# Designing a minibinder against a PqqD family protein

The target was a PqqD family protein from Thiotrichaceae, and the sequence used may represent a single domain of it. The site spanned the edge of a β-sheet, the face of that sheet and a largely hydrophobic patch among the neighbouring helices. All structures here were computed, and every effect comes from a model's assessment of the interface, with no experiment behind it.

Target sequence: MVKPTTRSPLKKEDIVLRDIGDETVLYNPQTKAIHVLNKTSSMVWESCDGKHSLEMIEKKIRDKFEVSSAQDVKEDIIESLNKFSELGLINQ

Starting binder, 64 residues: MPFFDFYTIANNAKAIRYFEFILSASSSGEESEDELAEAEREFVKAVREMREEYEREYLKRKKR

Folding the sequences together gives this model.
Amino acid sequence: MVKPTTRSPLKKEDIVLRDIGDETVLYNPQTKAIHVLNKTSSMVWESCDGKHSLEMIEKKIRDKFEVSSAQDVKEDIIESLNKFSELGLINQ
Amino acid sequence: MPFFDFYTIANNAKAIRYFEFILSASSSGEESEDELAEAEREFVKAVREMREEYEREYLKRKKR
């Protein structure tokens, strides 16, 4: 089934974020789950503001991080967004 | 460790209570700077301990 919410993903309003330097920590008060993201995953999360397409997020990652030619960044972002959706962190 | 690394820690009562405390303190707006700084240090310590556990478990799964 195609997921229409991946066009411009949007964080849920009640997700709590804390930056601890090397990582970002998310708390979902609905599930009581704690999610820990490294810097690249954190950039994907921060881009879930309803204003970034998948291609825009990929460009941000490639601009900020050194990406090898073997890395399929777009596929990795899609996987991250699917995980965010499954965990109730972004709107459908 | 992977280029994109994202993991979940469910059912950590200490970390959940800590987040709930931070949310409550932020809502009231009356916590002292010292109390907030101490709470953040304890939070960072708790997250780092959970990360160390995650890394140990990740390496075990990778070997198996």

In the starting model, the binder's N-terminal loop placed F3 and F4 against the target's helical region. A short binder strand, residues 6 to 9, paired with the target's edge strand through backbone hydrogen bonds to I34 and V36. The binder's two helices covered the sheet around target R18, I20, V25 and Y27. Each variant was made from the baseline, the best design up to that point, and compared with it. Mutations always refer to the binder.

## The sheet face and the N-terminal loop

V44→L, in the second helix, was predicted to be neutral. Valine already rested against target I20, and the longer leucine found no additional partner. The starting design remained the baseline.

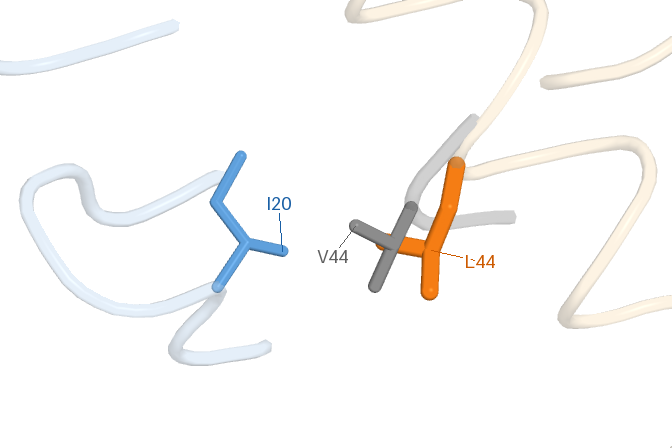
V44→L beside target I20, with the old side chain in gray, the new one in orange and target residues in blue. In every panel, a dashed line is a polar contact in that particular model; some don't hold up in repeat predictions, and the text doesn't count them.

D5→Q/A15→L/I16→W/F43→W also left predicted binding about the same. Q5 kept the hydrogen bonds to target N38 and S41, as suits an interaction that relies on backbone. In the first helix, L15 made firmer contact with target I34, while W16 met the same Y27 and K32 as isoleucine had. W43, in the second helix, traded target R18 for I20, and binder V47 lost target V25. The added bulk brought no net gain and was not kept.

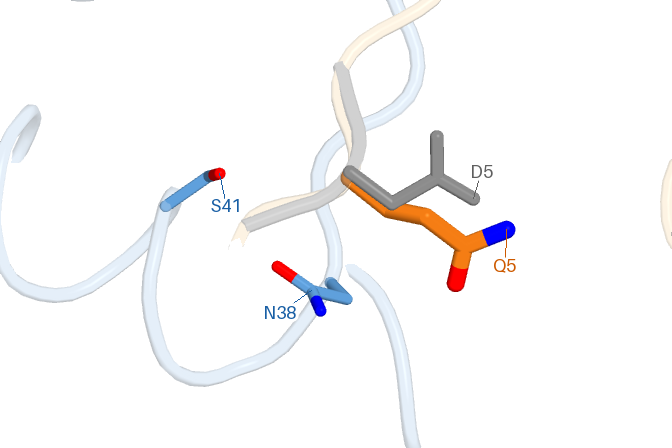
D5→Q with target N38 and S41.

F3→I/F6→H/F19→Y/R48→E was predicted to be deleterious. The model could not place this binder reliably, so only the old contacts can be read. F3 had lain among target T40, I61, F65, V67 and Q71; F6 against L37, K83, F84 and L87; and F19 across the sheet face. R48 had been peripheral. Shrinking one buried ring and making the others more polar plausibly weakened the hydrophobic contacts, though no single mutation can be blamed.

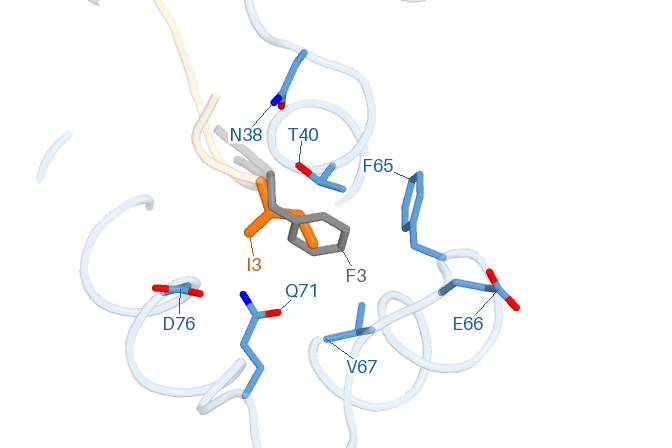
F3→I with surrounding target residues, including N38, T40, F65, V67 and Q71.

E20→R, in the first helix, was predicted to be neutral. Glutamate had hydrogen-bonded to target Y27 and formed a salt bridge with K32. Arginine gave up both and put a positive charge near that lysine, while binder Y18 gained a hydrogen bond and packing with target R18. That gain may have offset the loss, or the original polar pairs may have been worth little. E20 stayed.

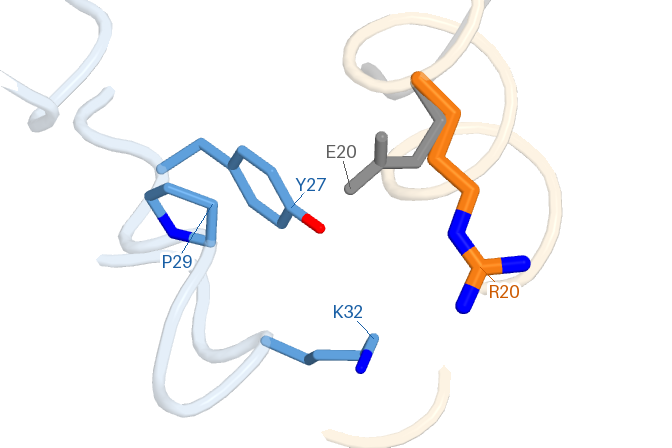
E20→R with target Y27, P29 and K32.

D34→A made no appreciable difference to predicted binding. This second-helix position had no persistent target contact with either side chain. Binder V47 slipped off target V25 without evident cost, and the baseline was unchanged.

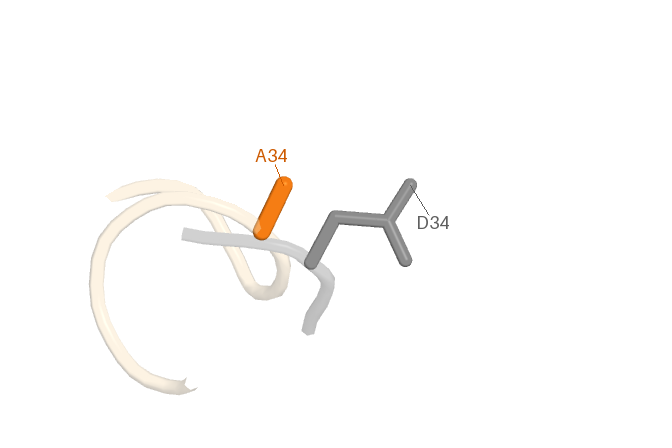
D34→A, with the earlier binder overlaid on the new pose and no target residue near enough to show.

## The paired strand and the helices over the sheet

F6→M/Y7→F, both in the binder's strand, was predicted to boost binding. M6 retained target L37, F84 and L87 and exchanged K83 for H35. F7 kept tyrosine's backbone pairing and side-chain contact with target V36. Flexible methionine may have fitted between strand and helix more easily than a rigid ring, and losing the tyrosine hydroxyl may have suited the nonpolar valine. Their contributions could not be separated, and both entered the baseline.

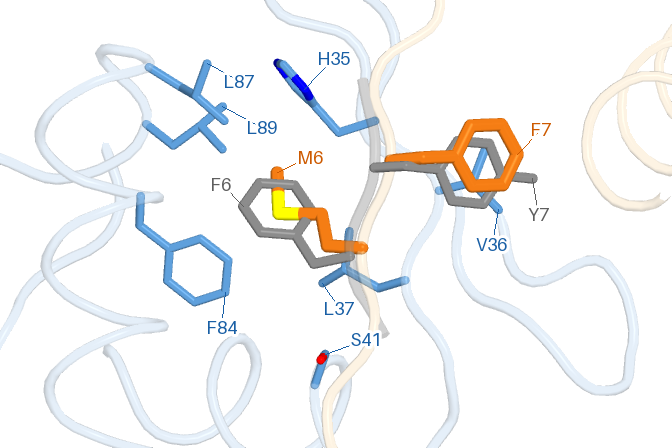
F6→M/Y7→F with target H35, V36, L37, F84 and L87.

Y18→R/F43→Y was predicted to bind worse. Binder Y18 had only grazed target R18, and its replacement made no lasting contact. Y43 reached target R18 and I20 as well as V25, and binder E40 gained a salt bridge to target R18. These added contacts do not explain the decline, although a hydroxyl among nonpolar side chains, or another positive charge near the target's arginine, could have been costly. Neither mutation was kept.

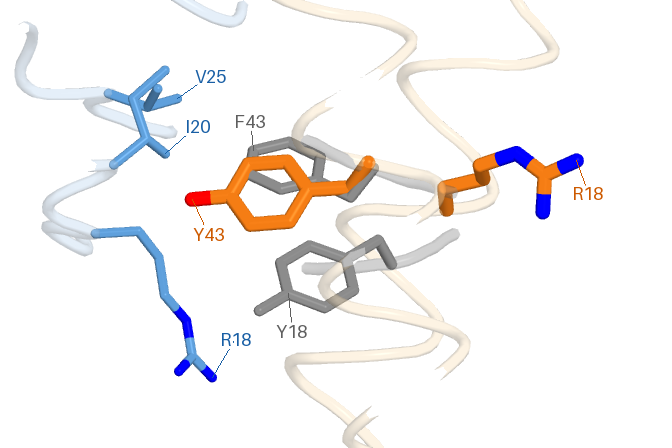
Y18→R/F43→Y with target R18, I20 and V25.

A10→T/F19→L/S26→L/L59→A was predicted to be beneficial. In the first helix, L19 kept target Y27 and I34 but gave up phenylalanine's reach to V16, R18 and V25. Meanwhile, binder I16 and F43 both gained contact with target I34, suggesting that the smaller residue let the helices settle around it. T10, just past the strand, brushed target A33, and L26 brushed R18; position 59 stayed clear of the interface. All four were carried forward, with none tested alone.

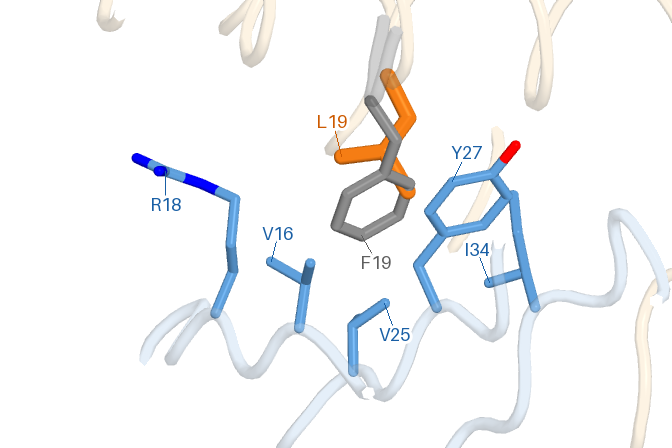
F19→L with target V16, R18, V25, Y27 and I34.

D34→A, repeated on this new baseline, was again predicted to be neutral. The position still did not engage the target, and aspartate was retained.

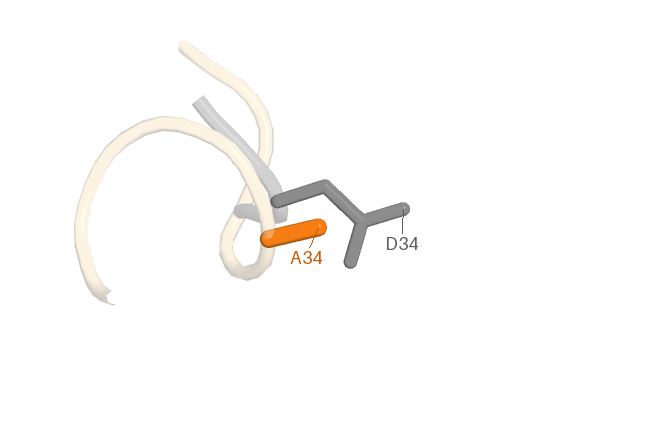
D34→A, with no target residue close enough to be drawn.

For I16→T, predicted binding was essentially unchanged. Isoleucine had leaned on target I34, whereas the smaller, more polar threonine only skimmed I34 and K32. This first-helix contact therefore seemed to contribute little, and the baseline kept I16.

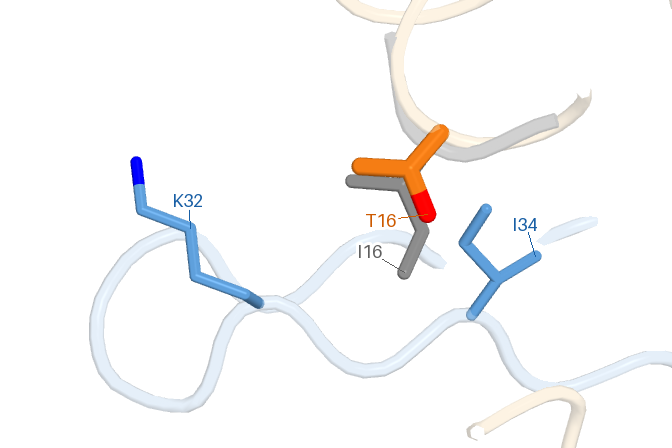
I16→T with target K32 and I34.

## The helical patch and the sheet edge

F4→N/F7→N/I9→T/E20→D was predicted to be strongly deleterious. F4 had filled the space among target T40, V44, I61, D76 and I77, and asparagine held none of those contacts. N7 and T9 lost the backbone hydrogen bonds to target V36 and I34. The shorter D20 still bonded to target Y27 but no longer paired with K32. Even the unmutated F3 lost target F65, V67 and its hydrogen bond to N38. Replacing hydrophobic side chains with small polar ones apparently loosened loop and strand together, and the variant was dropped.

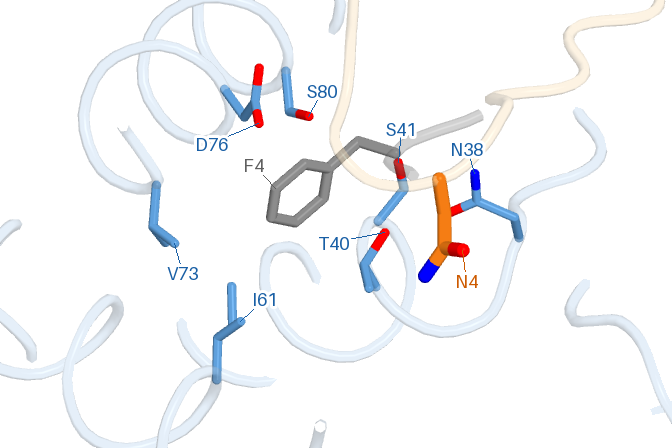
F4→N with nearby target residues, including T40, I61, V73 and D76.

P2→N/F3→Y/D5→V/I22→E was predicted to diminish binding sharply. No trustworthy arrangement of the complex emerged. In the baseline, P2 had lain at the fringe of target N38, D5 had hydrogen-bonded to N38 and S41, and I22 in the first helix had rested against R18. A hydroxyl on residue 3 may have been hard to accommodate near target I61, F65 and V67, and β-branched valine may have strained the loop. Both explanations are tentative, and the baseline stood.

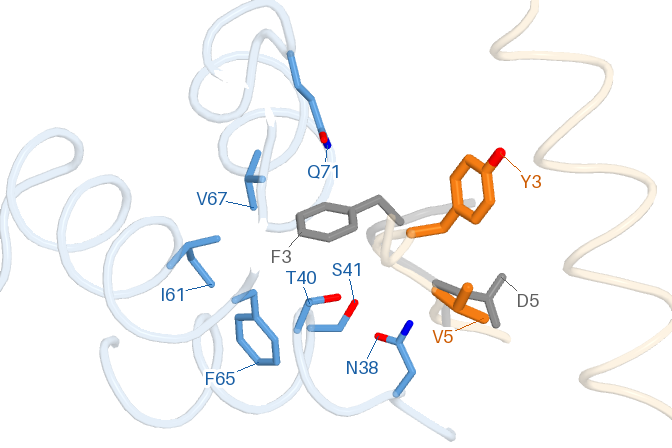
F3→Y/D5→V with target N38, T40, S41, I61, F65 and V67.

E40→Q, in the second helix, was predicted to be neutral. Both side chains made only glancing contact with target R18, so the negative charge seemed dispensable here. The mutation was not adopted.

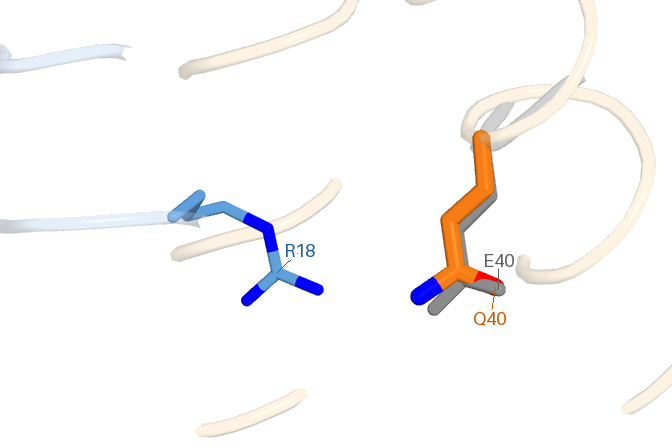
E40→Q beside target R18.

M6→W/F43→W was predicted to bind worse. W6 kept target L37, F84 and L87 and added S41, S80 and K83, but lost H35. Its neighbour D5 stopped packing against target N38. W43 added target I20, and binder T10 moved closer to target A33. Since W43 had appeared in an earlier neutral combination, crowding by the large ring at position 6 is the likelier cause, though unproven. The baseline kept M6 and F43.

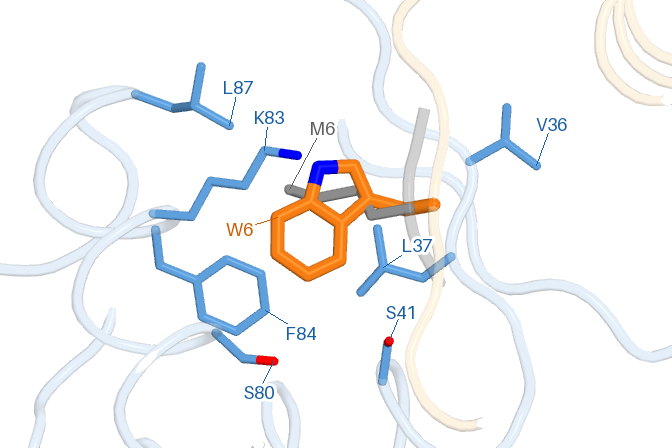
M6→W with target L37, S41, S80, K83, F84 and L87.

F7→V/I9→F/E20→R/I22→V brought a large predicted drop in binding. The strand's backbone hydrogen bonds survived, but V7 lost side-chain contact with target V36, and F9 touched V36 but no longer packed against I34. Binder F43 also lost target I34, and V22 fell short of R18, although T10 gained A33. R20 again sat near the like-charged target K32. Because E20→R alone had been neutral on the starting design, disturbed hydrophobic packing seems the better explanation. None of these mutations was kept.

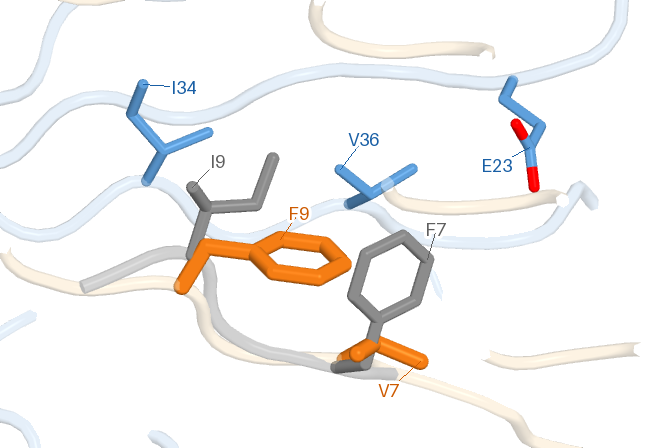
F7→V/I9→F with target E23, I34 and V36.

## The two helices and the target's hairpin

A46→I, in the second helix, was predicted to be beneficial. Neither alanine nor isoleucine made sustained contact with the target, so the interface offers no direct explanation. The larger side chain may have improved packing within the binder. I46 joined the baseline.

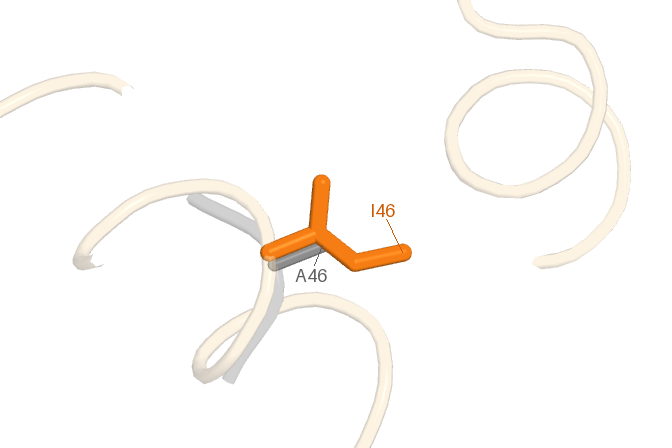
A46→I, with no target residue within drawing range.

F7→M/L19→F/F43→I/R48→L was predicted to diminish binding. M7 preserved the interactions with target V36, and the restored F19 regained V16 and V25. However, I43 lost the contacts that phenylalanine had made with target V25 and I34, and L48 gave up a salt bridge to target D22. Binder L23, E40 and V47 picked up target P29, R18 and V25, respectively, evidently without compensating. The losses at 43 and 48 are plausible causes, and the variant was set aside.

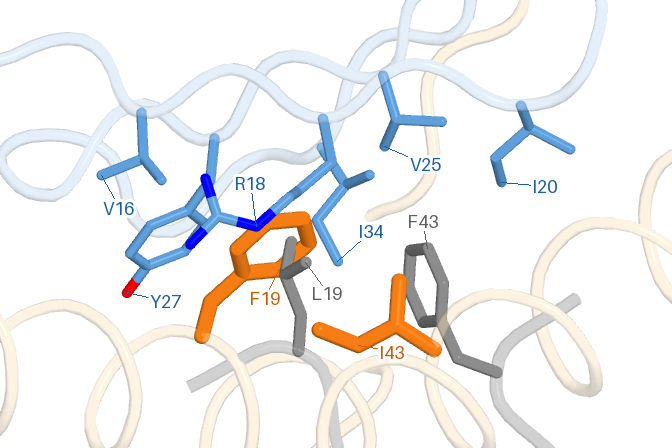
L19→F/F43→I with target V16, R18, I20, V25, Y27 and I34.

S27→A, in the first helix, had a neutral predicted effect. Neither side chain engaged the target, so removing the hydroxyl cost no interface contact. Serine remained.

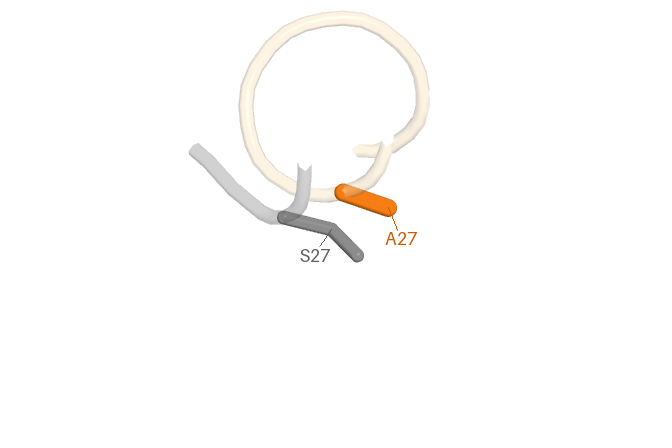
S27→A, with no target residue near enough to appear.

V44→L, retried on the current baseline, was predicted to boost binding. Leucine now reached target E23 as well as I20, on either side of the hairpin turn. Binder I22 and E40 also gained target I20, and L26 settled against R18, while E40 lost a salt bridge to R18 and V47 left I20. The same mutation had been neutral at the start, so its value apparently depended on how the intervening changes had positioned the helices. It was kept.

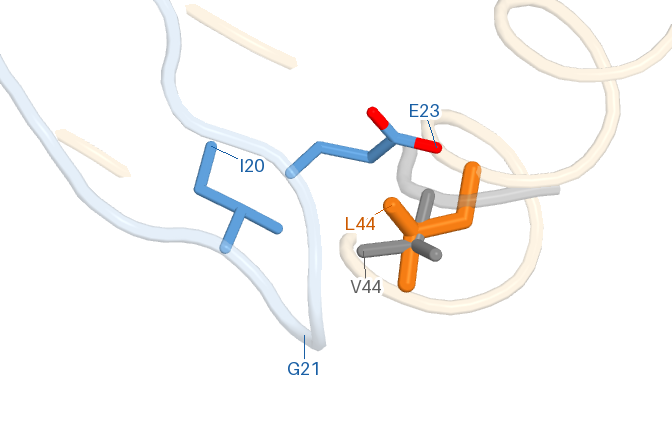
V44→L with target I20, G21 and E23.

## What the predictions favor

That variant was the best of the run. It carried F6→M/Y7→F/A10→T/F19→L/S26→L/V44→L/A46→I/L59→A, had a confidently modelled interface and was predicted to bind far better than the starting design.

Final binder: MPFFDMFTITNNAKAIRYLEFILSALSSGEESEDELAEAEREFLKIVREMREEYEREYAKRKKR

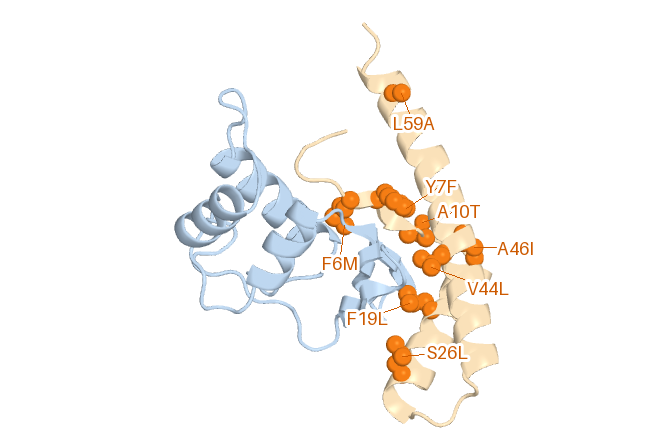
The whole final complex, with the target in pale blue, the binder in pale orange and side chains that differ from the start as orange spheres.

At the helical patch, the predictions favored phenylalanines at binder positions 3 and 4, against target T40, V44, I61, F65, V67 and I77. Position 6 suited a flexible hydrophobic residue, methionine, beside target L37, F84 and L87. Along the sheet edge, they favored backbone hydrogen bonds to target I34, V36 and N38, supported by nonpolar packing from binder F7 and I9.

Over the sheet face, the preferred combination was binder L19, F43 and L44, covering target Y27, I34, V25 and I20, with I46 helping away from the interface. The charges at binder 20 and 40 and the side chain at 16 appeared less important.

The changes to avoid were those in the variants with worse predicted binding: smaller or more polar residues at binder 3, 4, 7 and 9, phenylalanine at 9, tryptophan at 6, and tyrosine or isoleucine at 43. All were tested in combinations, so each warning is provisional. Overall, the predictions favored a well-paired strand flanked by snugly fitting hydrophobic side chains over added bulk.